# Substitutions in a minibinder against an anti-anti-sigma factor

The target was an anti-anti-sigma factor from Actinomycetes.

Target sequence: MASVSEPPSTPFEVHRDRVDPHTVHLVGELDLATRDLLAAALSEAARPGHDLVVDCSQLDFIDASGISVLVHAAGMLGEGRLRLTSLRPGPAELIDLLDLPATVPNLCRDGSTR

Starting binder sequence: MSREEEIREFKRLAREYLLKKFPEAEEEIEEFFSGDPSPSETIRVLLELAKEHFDDPARALLALSALYPDDKDLAAIIRKRLKKIKKEERQ

The predicted pose of the binder on its target:
């Protein structure tokens, strides 16, 4: 039998960078229950023609609904790019399954393994 | 549809998926959903119970499409990804 545990939910937080208004920092678990917090933060940080940096170094979990928020935000940037940085292994698996940099034209990731 | 209704529908779809794929585990599945799990907890159980199914990228993508049926952006991404997988499998 697989050992399934239900870890405590990590509160999702999104923080606007103190210096760069086009950088946000994700913390915790992003899913259907919390995706609106991300959508609001990205809407405020996005500016057409500017890159939008999404720091995932403290992101523990993301589901497909969170991916859709990121894709929608990328669509607001025009010639700007949405950059996913510092993805952890778990969230990276979903990004890799969907092959987001190839399937979403102006979305990229840092390419580093983490 | 409100966020609470979306979460309820997602859990309904996840429950139906698990019961269809693993009818022998009905008691365990019903016990899990009786605990009112979060969406992330639900996905973790999906991945654990159906891991051999999700080890196949095409089947994983189809499951995502079924669990988030109204998400047009996701549907377009999945369609593109599935086409690439089919081309790679034919080579």
């Amino acid at each position: 039998m697989a050992s399934v545990s239900e870890p405590p939910s990590t509160p999702f937080e999104v923080h606007r960078d103190r210096v760069d208004p086009h950088t946000v920092h994700l913390v915790g678990e992003l899913d259907l229950a919390t995706r609106d917090l991300l959508a609001a933060a990205l809407s405020e940080a996005a500016r057409p023609g500017h890159d939008l940096v999404v720091d995932c170094s403290q992101l523990d979990f993301i589901d497909a609904s969170g991916i859709s928020v990121l894709v929608h935000a990328a669509g607001m940037l025009g010639e700007g790019r949405l950059r996913l940085t510092s993805l952890r292994p778990g969230p990276a698996e979903l990004i890799d399954l969907l092959d987001l940099p190839a399937t979403v034209p102006n979305l990229c990731r840092d390419g580093s393994t983490r | 549809m409100s966020r609470e209704e979306e979460i309820r529908e997602f859990k309904r779809l996840a429950r139906e998926y698990l019961l269809k794929k693993f009818p022998e585990a009905e008691e365990e599945i019903e016990e899990f959903f009786s605990g009112d799990p979060s969406p992330s907890e639900t996905i973790r159980v999906l991945l654990e119970l159906a891991k051999e199914h999700f080890d196949d990228p095409a089947r994983a993508l189809l499951a995502l499409s079924a669990l988030y049926p109204d998400d047009k952006d996701l549907a377009a991404i999945i369609r593109k990804r599935l086409k690439k997988i089919k081309k790679e499998e034919r080579q």

All structures and binding effects were computed rather than measured.

## Asparagine in place of Glu48, proline in place of Lys84

The binder's Lys84, in helix 5, formed a salt bridge with target Asp99, while its Glu48 had no steady partner. What these substitutions did to predicted binding was weaken it greatly. No reliable complex emerged; proline may have distorted the helix besides removing the charge.

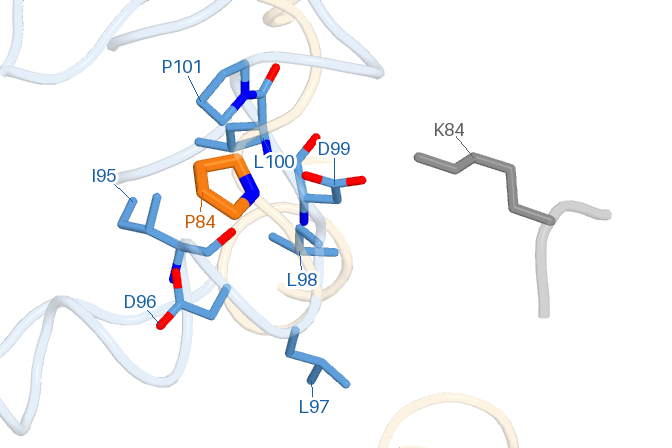
Proline (orange) in place of Lys84 (gray), overlaid on the earlier pose near target Asp99 (blue). In every panel, a dashed line is a polar contact in that particular model; only those that persist from model to model count as bonds in the text.

## Phenylalanine in place of Leu64, threonine in place of Asp71

Binder Leu64, in helix 4, grazed target Ala64, Leu94, Leu97 and Leu98; the binder's loop residue Asp71 hydrogen-bonded to target Ser68. Carrying both substitutions, the binder was expected to attach far less firmly than the starting design. Its placement was uncertain, perhaps because the ring crowded the interface or threonine replaced the carboxylate poorly.

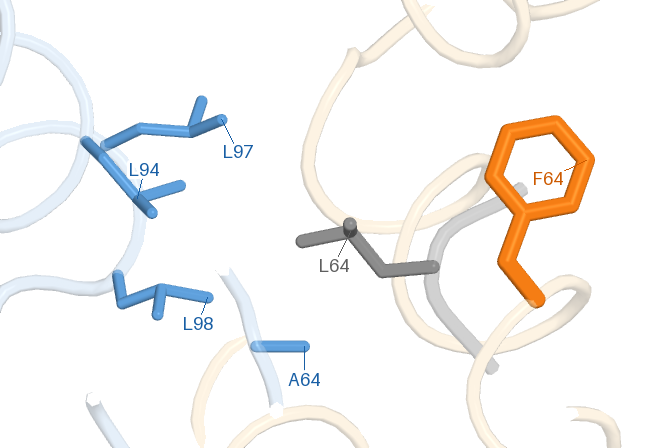
Phenylalanine in place of Leu64, with target Ala64, Leu94, Leu97 and Leu98.

## Histidine in place of Ser40, leucine in place of Tyr68

Binder Ser40 hydrogen-bonded to target Glu29 and Asp31, and binder Tyr68 to target Asp63. This variant was predicted to bind far less avidly than the starting design. It found no dependable pose, possibly because histidine was too bulky or leucine could not replace an aromatic ring.

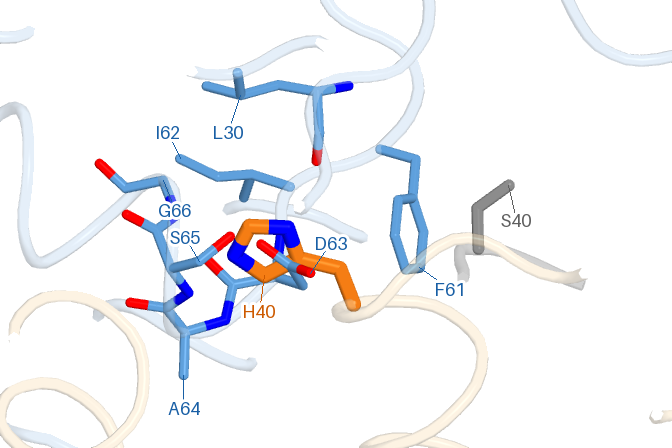
Histidine in place of Ser40, overlaid on the earlier pose near target Phe61 and Asp63.

## Phenylalanine in place of Ile43, valine in place of Leu61

Ile43, in binder helix 3, lay against target Phe61 and Asp63; binder Leu61 met target Leu97. If the binder took on both substitutions, its modelled engagement was enhanced, and this became the best design so far.

Phe43 kept those neighbors and also reached target Ala64 and Leu94, while Val61 still met Leu97. Binder Lys51 gained a salt bridge to target Glu93. The larger ring plausibly filled hydrophobic space, although valine may have contributed.

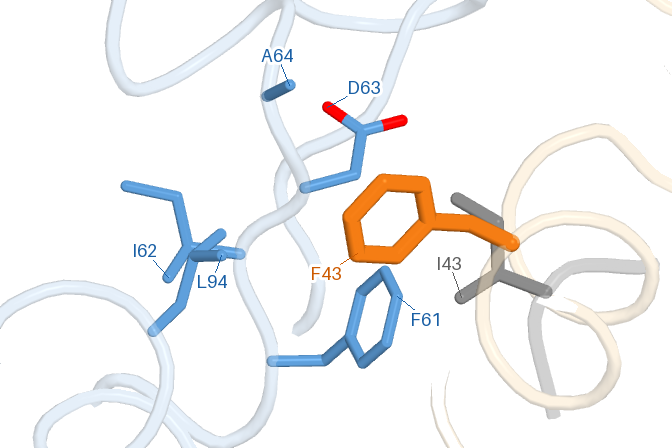
Phenylalanine in place of Ile43, with target Phe61, Asp63, Ala64 and Leu94.

## Tyrosine in place of both Pro57 and Lys84

Binder Pro57 brushed target Leu97, and binder Lys84 now only skimmed target Asp99 and Ala102. Compared with the best design so far, the pair was predicted to reduce affinity sharply. Tyr57 touched target Glu93, Tyr84 had no lasting partner, and binder Arg3 lost target Ala33, suggesting that the binder had shifted.

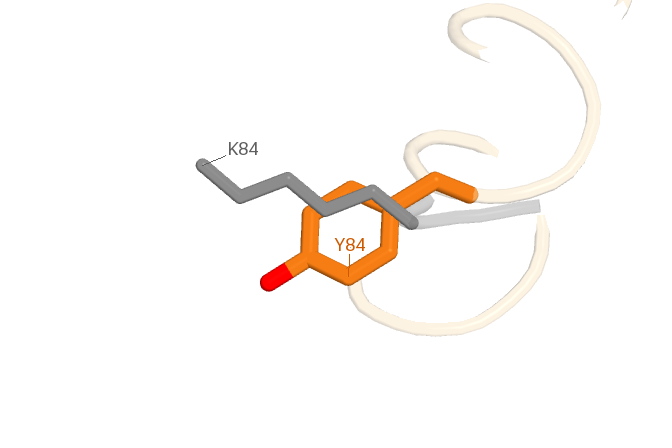
Tyrosine in place of Lys84, with the old binder overlaid on the new pose and no target residue nearby.

## Arginine in place of both Lys51 and Lys80

Binder Lys51 paired with target Glu93, and binder Lys80 hydrogen-bonded to the backbone of target Thr103. The computed verdict was roughly neutral for binding, so the lysines stayed. The arginines preserved both interactions, presumably because they also offered long, positively charged side chains.

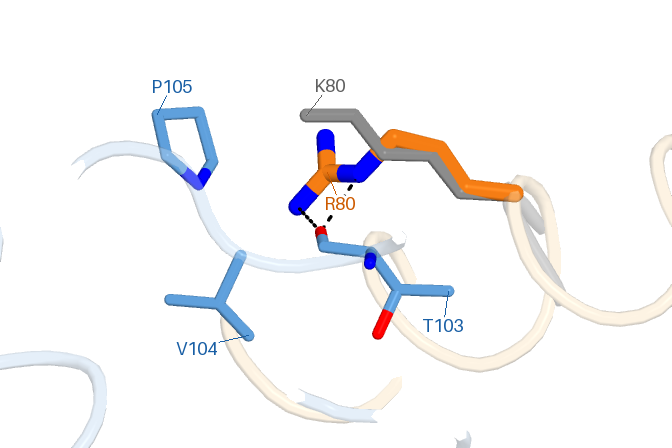
Arginine in place of Lys80, with target Thr103, Val104 and Pro105.

## Lysine in place of Arg44, alanine in place of Asp71

Binder Arg44 paired with target Glu29 and leaned on target Phe61; binder Asp71 bonded to target Ser68. The predicted effect on binding was to weaken it greatly. Lys44 kept both contacts, but Ala71 made none steadily. The lost hydrogen bond was a plausible cause, though packing also changed elsewhere.

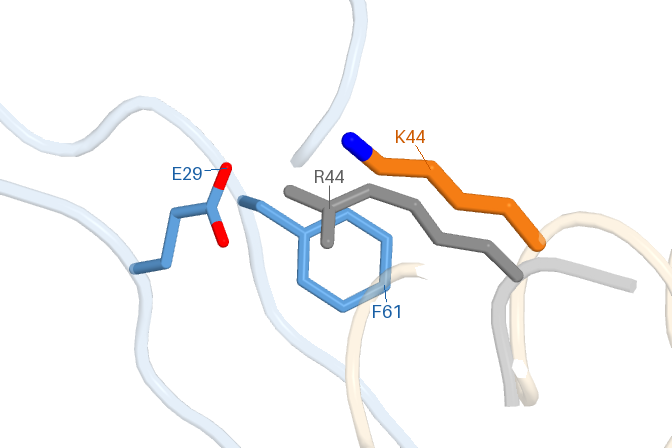
Lysine in place of Arg44, with target Glu29 and Phe61.

## Histidine in place of Lys51, tyrosine in place of Arg81

Binder Lys51 paired with target Glu93. Binder Arg81 hydrogen-bonded to the backbone of target Leu97 and rested against Leu98, Asp99 and Thr103. Carrying these substitutions, the binder was expected to attach much less firmly. No trustworthy pose emerged; removing two positive charges near target acids probably hurt.

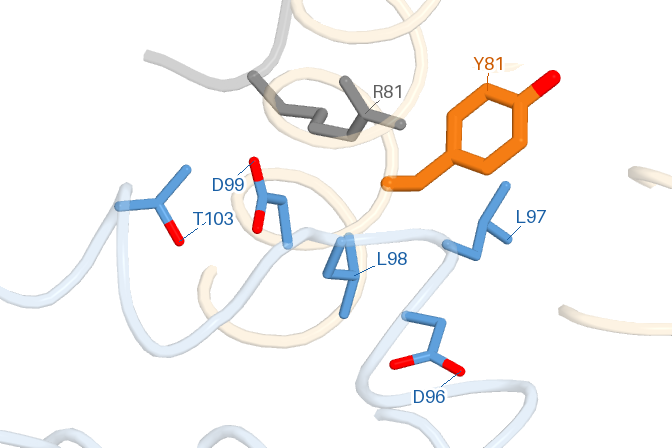
Tyrosine in place of Arg81, overlaid on the earlier pose near target Leu97, Leu98 and Asp99.

## Arginine in place of Glu6, glutamate in place of Arg44

The binder's Glu6 and Arg44 formed salt bridges with target Arg35 and Glu29, respectively. The variant was predicted to bind far less avidly than the best design so far. It could not be placed reliably, likely because both reversals set like charges face to face.

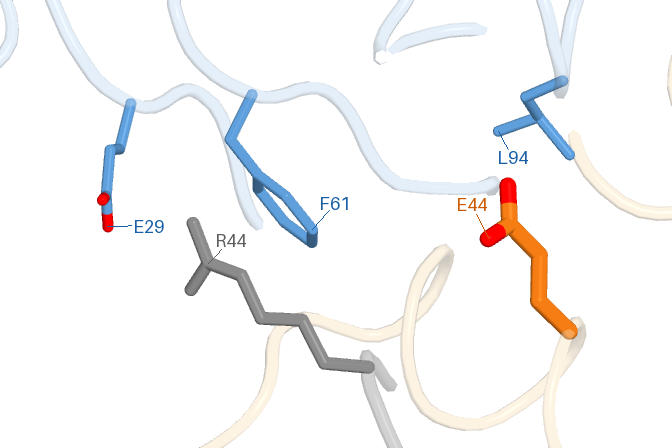
Glutamate in place of Arg44, overlaid on the earlier pose near target Glu29 and Phe61.

## Isoleucine in place of Thr42, valine in place of Leu64

Thr42, in binder helix 3, had no persistent target contact; binder Leu64 touched target Leu98. When the binder took on both substitutions, its predicted engagement was enhanced, and both were carried forward.

Neither new residue steadily touched the target, so direct contacts did not explain the gain. Binder Val61 added target Leu94 and Leu98, and binder Pro57 settled against target Leu97, while a few other contacts disappeared. Internal repacking may have seated helix 4 better.

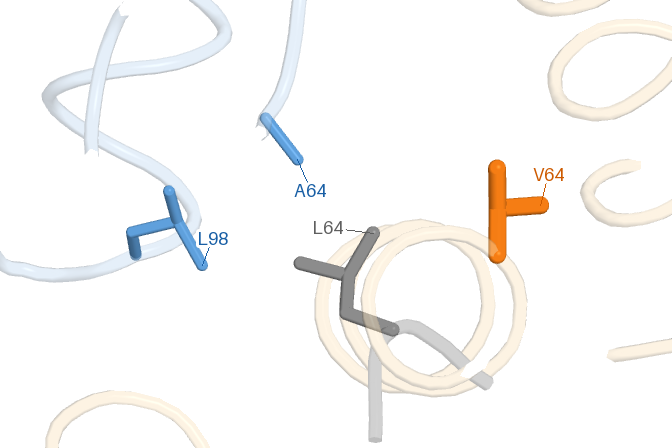
Valine in place of Leu64, with target Ala64 and Leu98.

## Isoleucine in place of Phe43, valine in place of Ala58

Binder Phe43 contacted target Phe61, Asp63 and Leu94; binder Ala58 grazed target Leu97. Against the best design so far, these substitutions were predicted to reduce affinity greatly. Ile43 fell short of Leu94, while Val58 still only grazed Leu97. This supported a role for the ring's reach without isolating it.

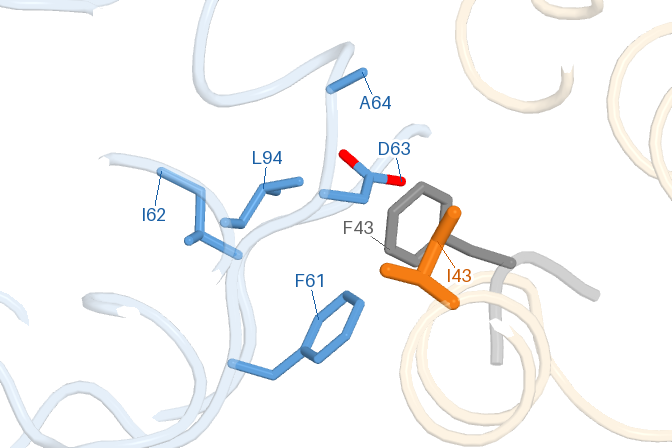
Isoleucine in place of Phe43, with target Phe61, Asp63 and Leu94.

## Phenylalanine in place of Glu6, alanine in place of Arg81

Binder Glu6 paired with target Arg35, and binder Arg81 held the backbone of target Leu97. The computed verdict was strongly destabilizing for binding. No convincing complex formed, perhaps because neither nonpolar replacement could supply those polar interactions.

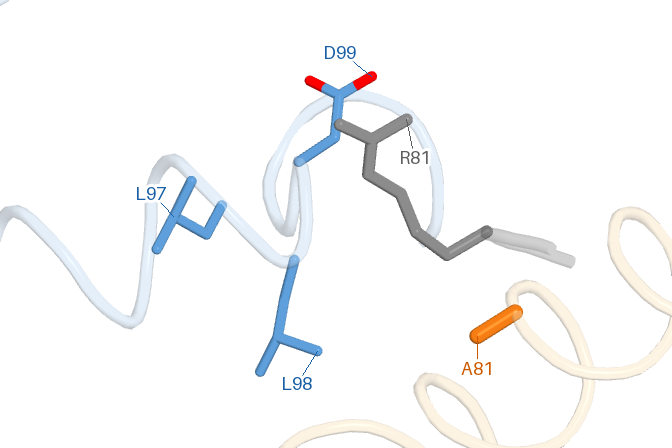
Alanine in place of Arg81, overlaid on the earlier pose near target Leu97, Leu98 and Asp99.

## Leucine in place of Arg3, phenylalanine in place of Tyr68

Binder Arg3 paired with target Asp36 but sat near the target's like-charged Arg35. Binder Tyr68 covered target Leu32, Asp63, Ala64 and Ser65, hydrogen-bonding to Asp63. What the substitutions did to predicted binding was leave it about as it was, and neither was kept.

Leu3 made only glancing contacts, and Phe68 retained the ring's packing. The hydroxyl thus seemed dispensable, unless relief of the repulsion masked its loss.

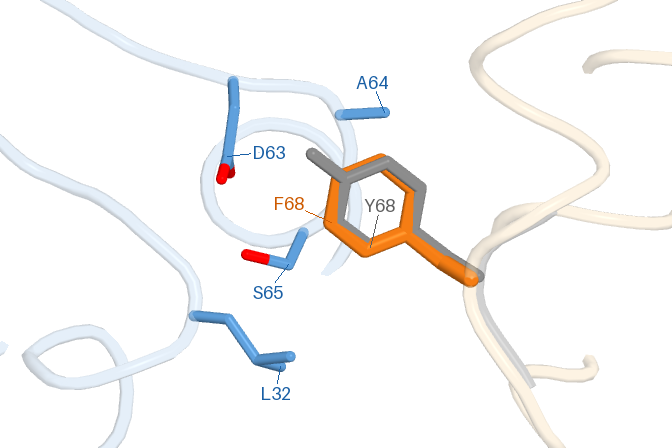
Phenylalanine in place of Tyr68, with target Leu32, Asp63, Ala64 and Ser65.

## Histidine in place of Pro39, asparagine in place of Leu74

Binder Pro39 nestled against target Asp31, Leu32 and Ala33; binder Leu74 touched target Ala64. Carrying the pair, the binder was expected to attach far less firmly. Asn74 still touched Ala64, and His39 gained a hydrogen bond to target Asp63, but binder Ser40 lost its bonds to Asp31. Histidine's bulk may have disrupted a close fit.

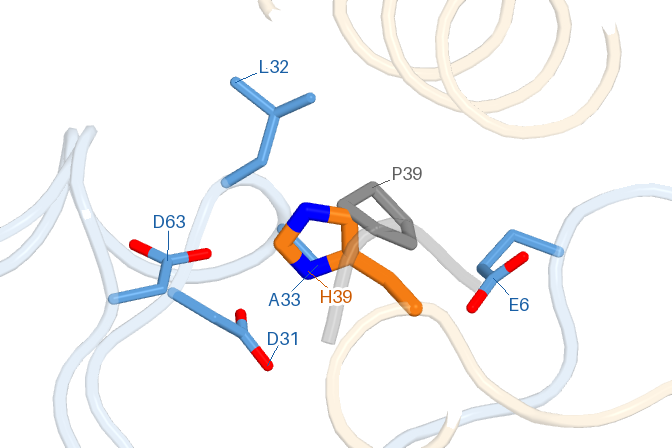
Histidine in place of Pro39, with target Asp31, Leu32, Ala33 and Asp63.

## Phenylalanine in place of Tyr68, lysine in place of Asp73

The binder's Tyr68 and Asp73 hydrogen-bonded to target Asp63 and His72, respectively. The variant was predicted to bind less avidly than the best design so far. Both replacements kept their packing without those bonds, and binder Phe43 lost target Leu94. Since Phe68 had been tolerated earlier, lysine was the likelier cause.

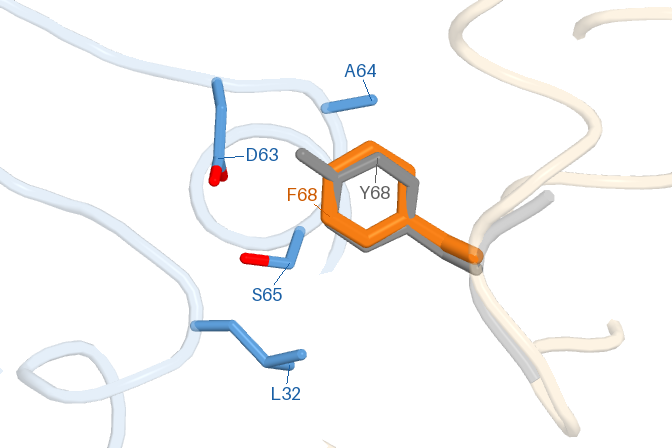
Phenylalanine in place of Tyr68, beside target Leu32 and Asp63.

## Tryptophan in place of Glu6, asparagine in place of Phe43

Binder Glu6 paired with target Arg35, while binder Phe43 spanned target Phe61, Asp63 and Leu94. If the binder took on these substitutions, its modelled engagement was severely impaired. Trp6 traded the salt bridge for contact with target Leu32, and Asn43 missed Leu94. Either loss could have mattered.

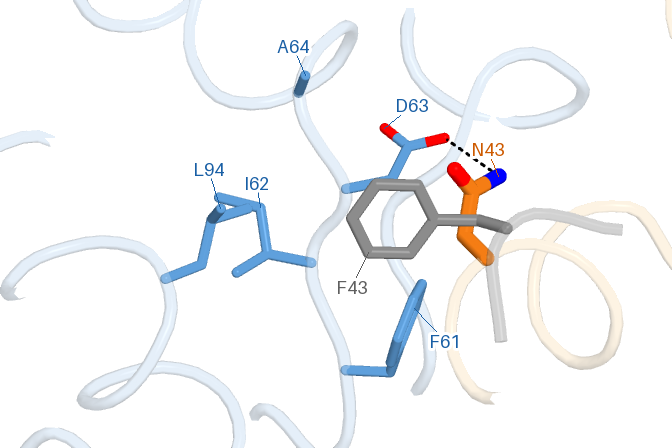
Asparagine in place of Phe43, with target Phe61, Asp63 and Leu94.

## Histidine in place of Tyr68, aspartate in place of Ile77

Binder Tyr68 lay over target Leu32 and Ala64; binder Ile77 met target Val71 and Leu100. Compared with the best design so far, the pair was predicted to reduce affinity steeply. The pose was unresolved, but a charge facing hydrophobic residues was probably costly.

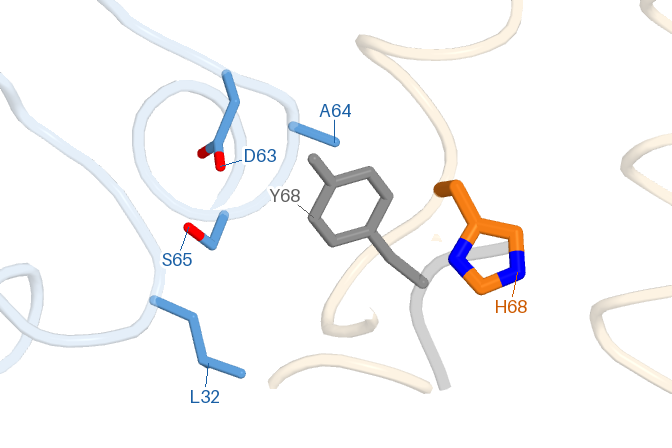
Histidine in place of Tyr68, with target Leu32, Asp63, Ala64 and Ser65.

## Glutamine in place of Lys51, histidine in place of Tyr68

Binder Lys51 paired with target Glu93, and binder Tyr68 bonded to target Asp63. The computed verdict was strongly destabilizing, with no reliable pose. Neutral glutamine could not form a salt bridge, and histidine's smaller, more polar ring may have packed poorly.

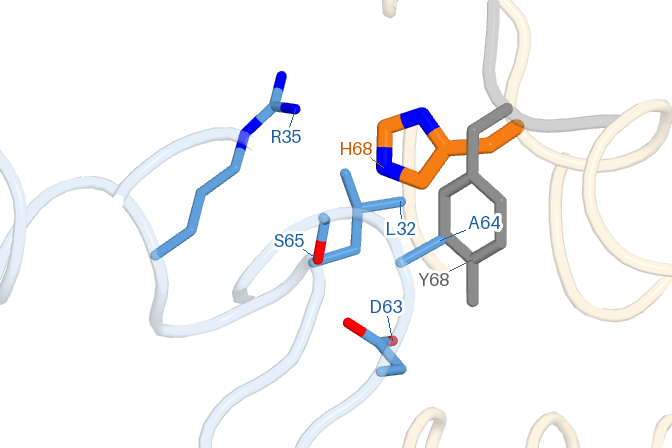
Histidine in place of Tyr68, with target Leu32, Arg35 and Asp63.

## The final design and the target's preferences

The best design overall carried isoleucine in place of Thr42, phenylalanine in place of Ile43, and valine in place of both Leu61 and Leu64. It was predicted to bind far better than the starting design, with a confidently modelled interface.

Final sequence: MSREEEIREFKRLAREYLLKKFPEAEEEIEEFFSGDPSPSEIFRVLLELAKEHFDDPARAVLAVSALYPDDKDLAAIIRKRLKKIKKEERQ

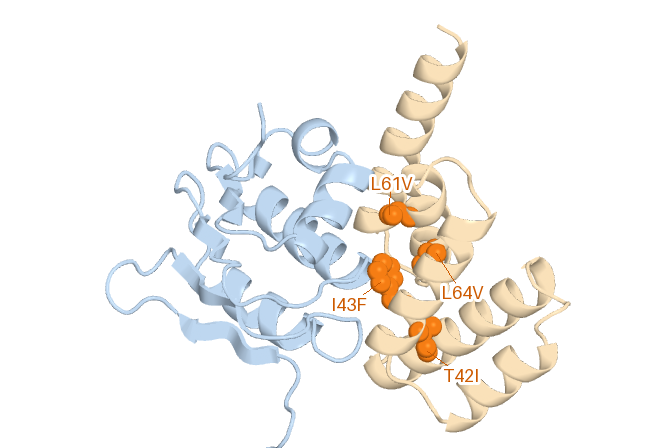
The final complex, with the target pale blue, the binder pale orange and substituted side chains as orange spheres.

Because substitutions came in pairs, preferences at single positions remained inferences. The predictions favored a hydrophobic center: binder Phe43 reaching target Phe61 and Leu94, binder Val61 against the target's leucines, and binder Ile77 beside target Val71, supported by binder Ile42 and a compact Val64. They also favored tyrosine or phenylalanine at binder position 68 and small residues at 39 and 40.

Around that center, they favored keeping the binder's acidic Glu6, Asp71 and Asp73, its Arg44 and Arg81, and lysine or arginine at 51 and 80. They disfavored variants that reversed or removed salt bridges, added bulk at binder positions 39, 40 or 64, or put polar side chains at 43, 74 or 77.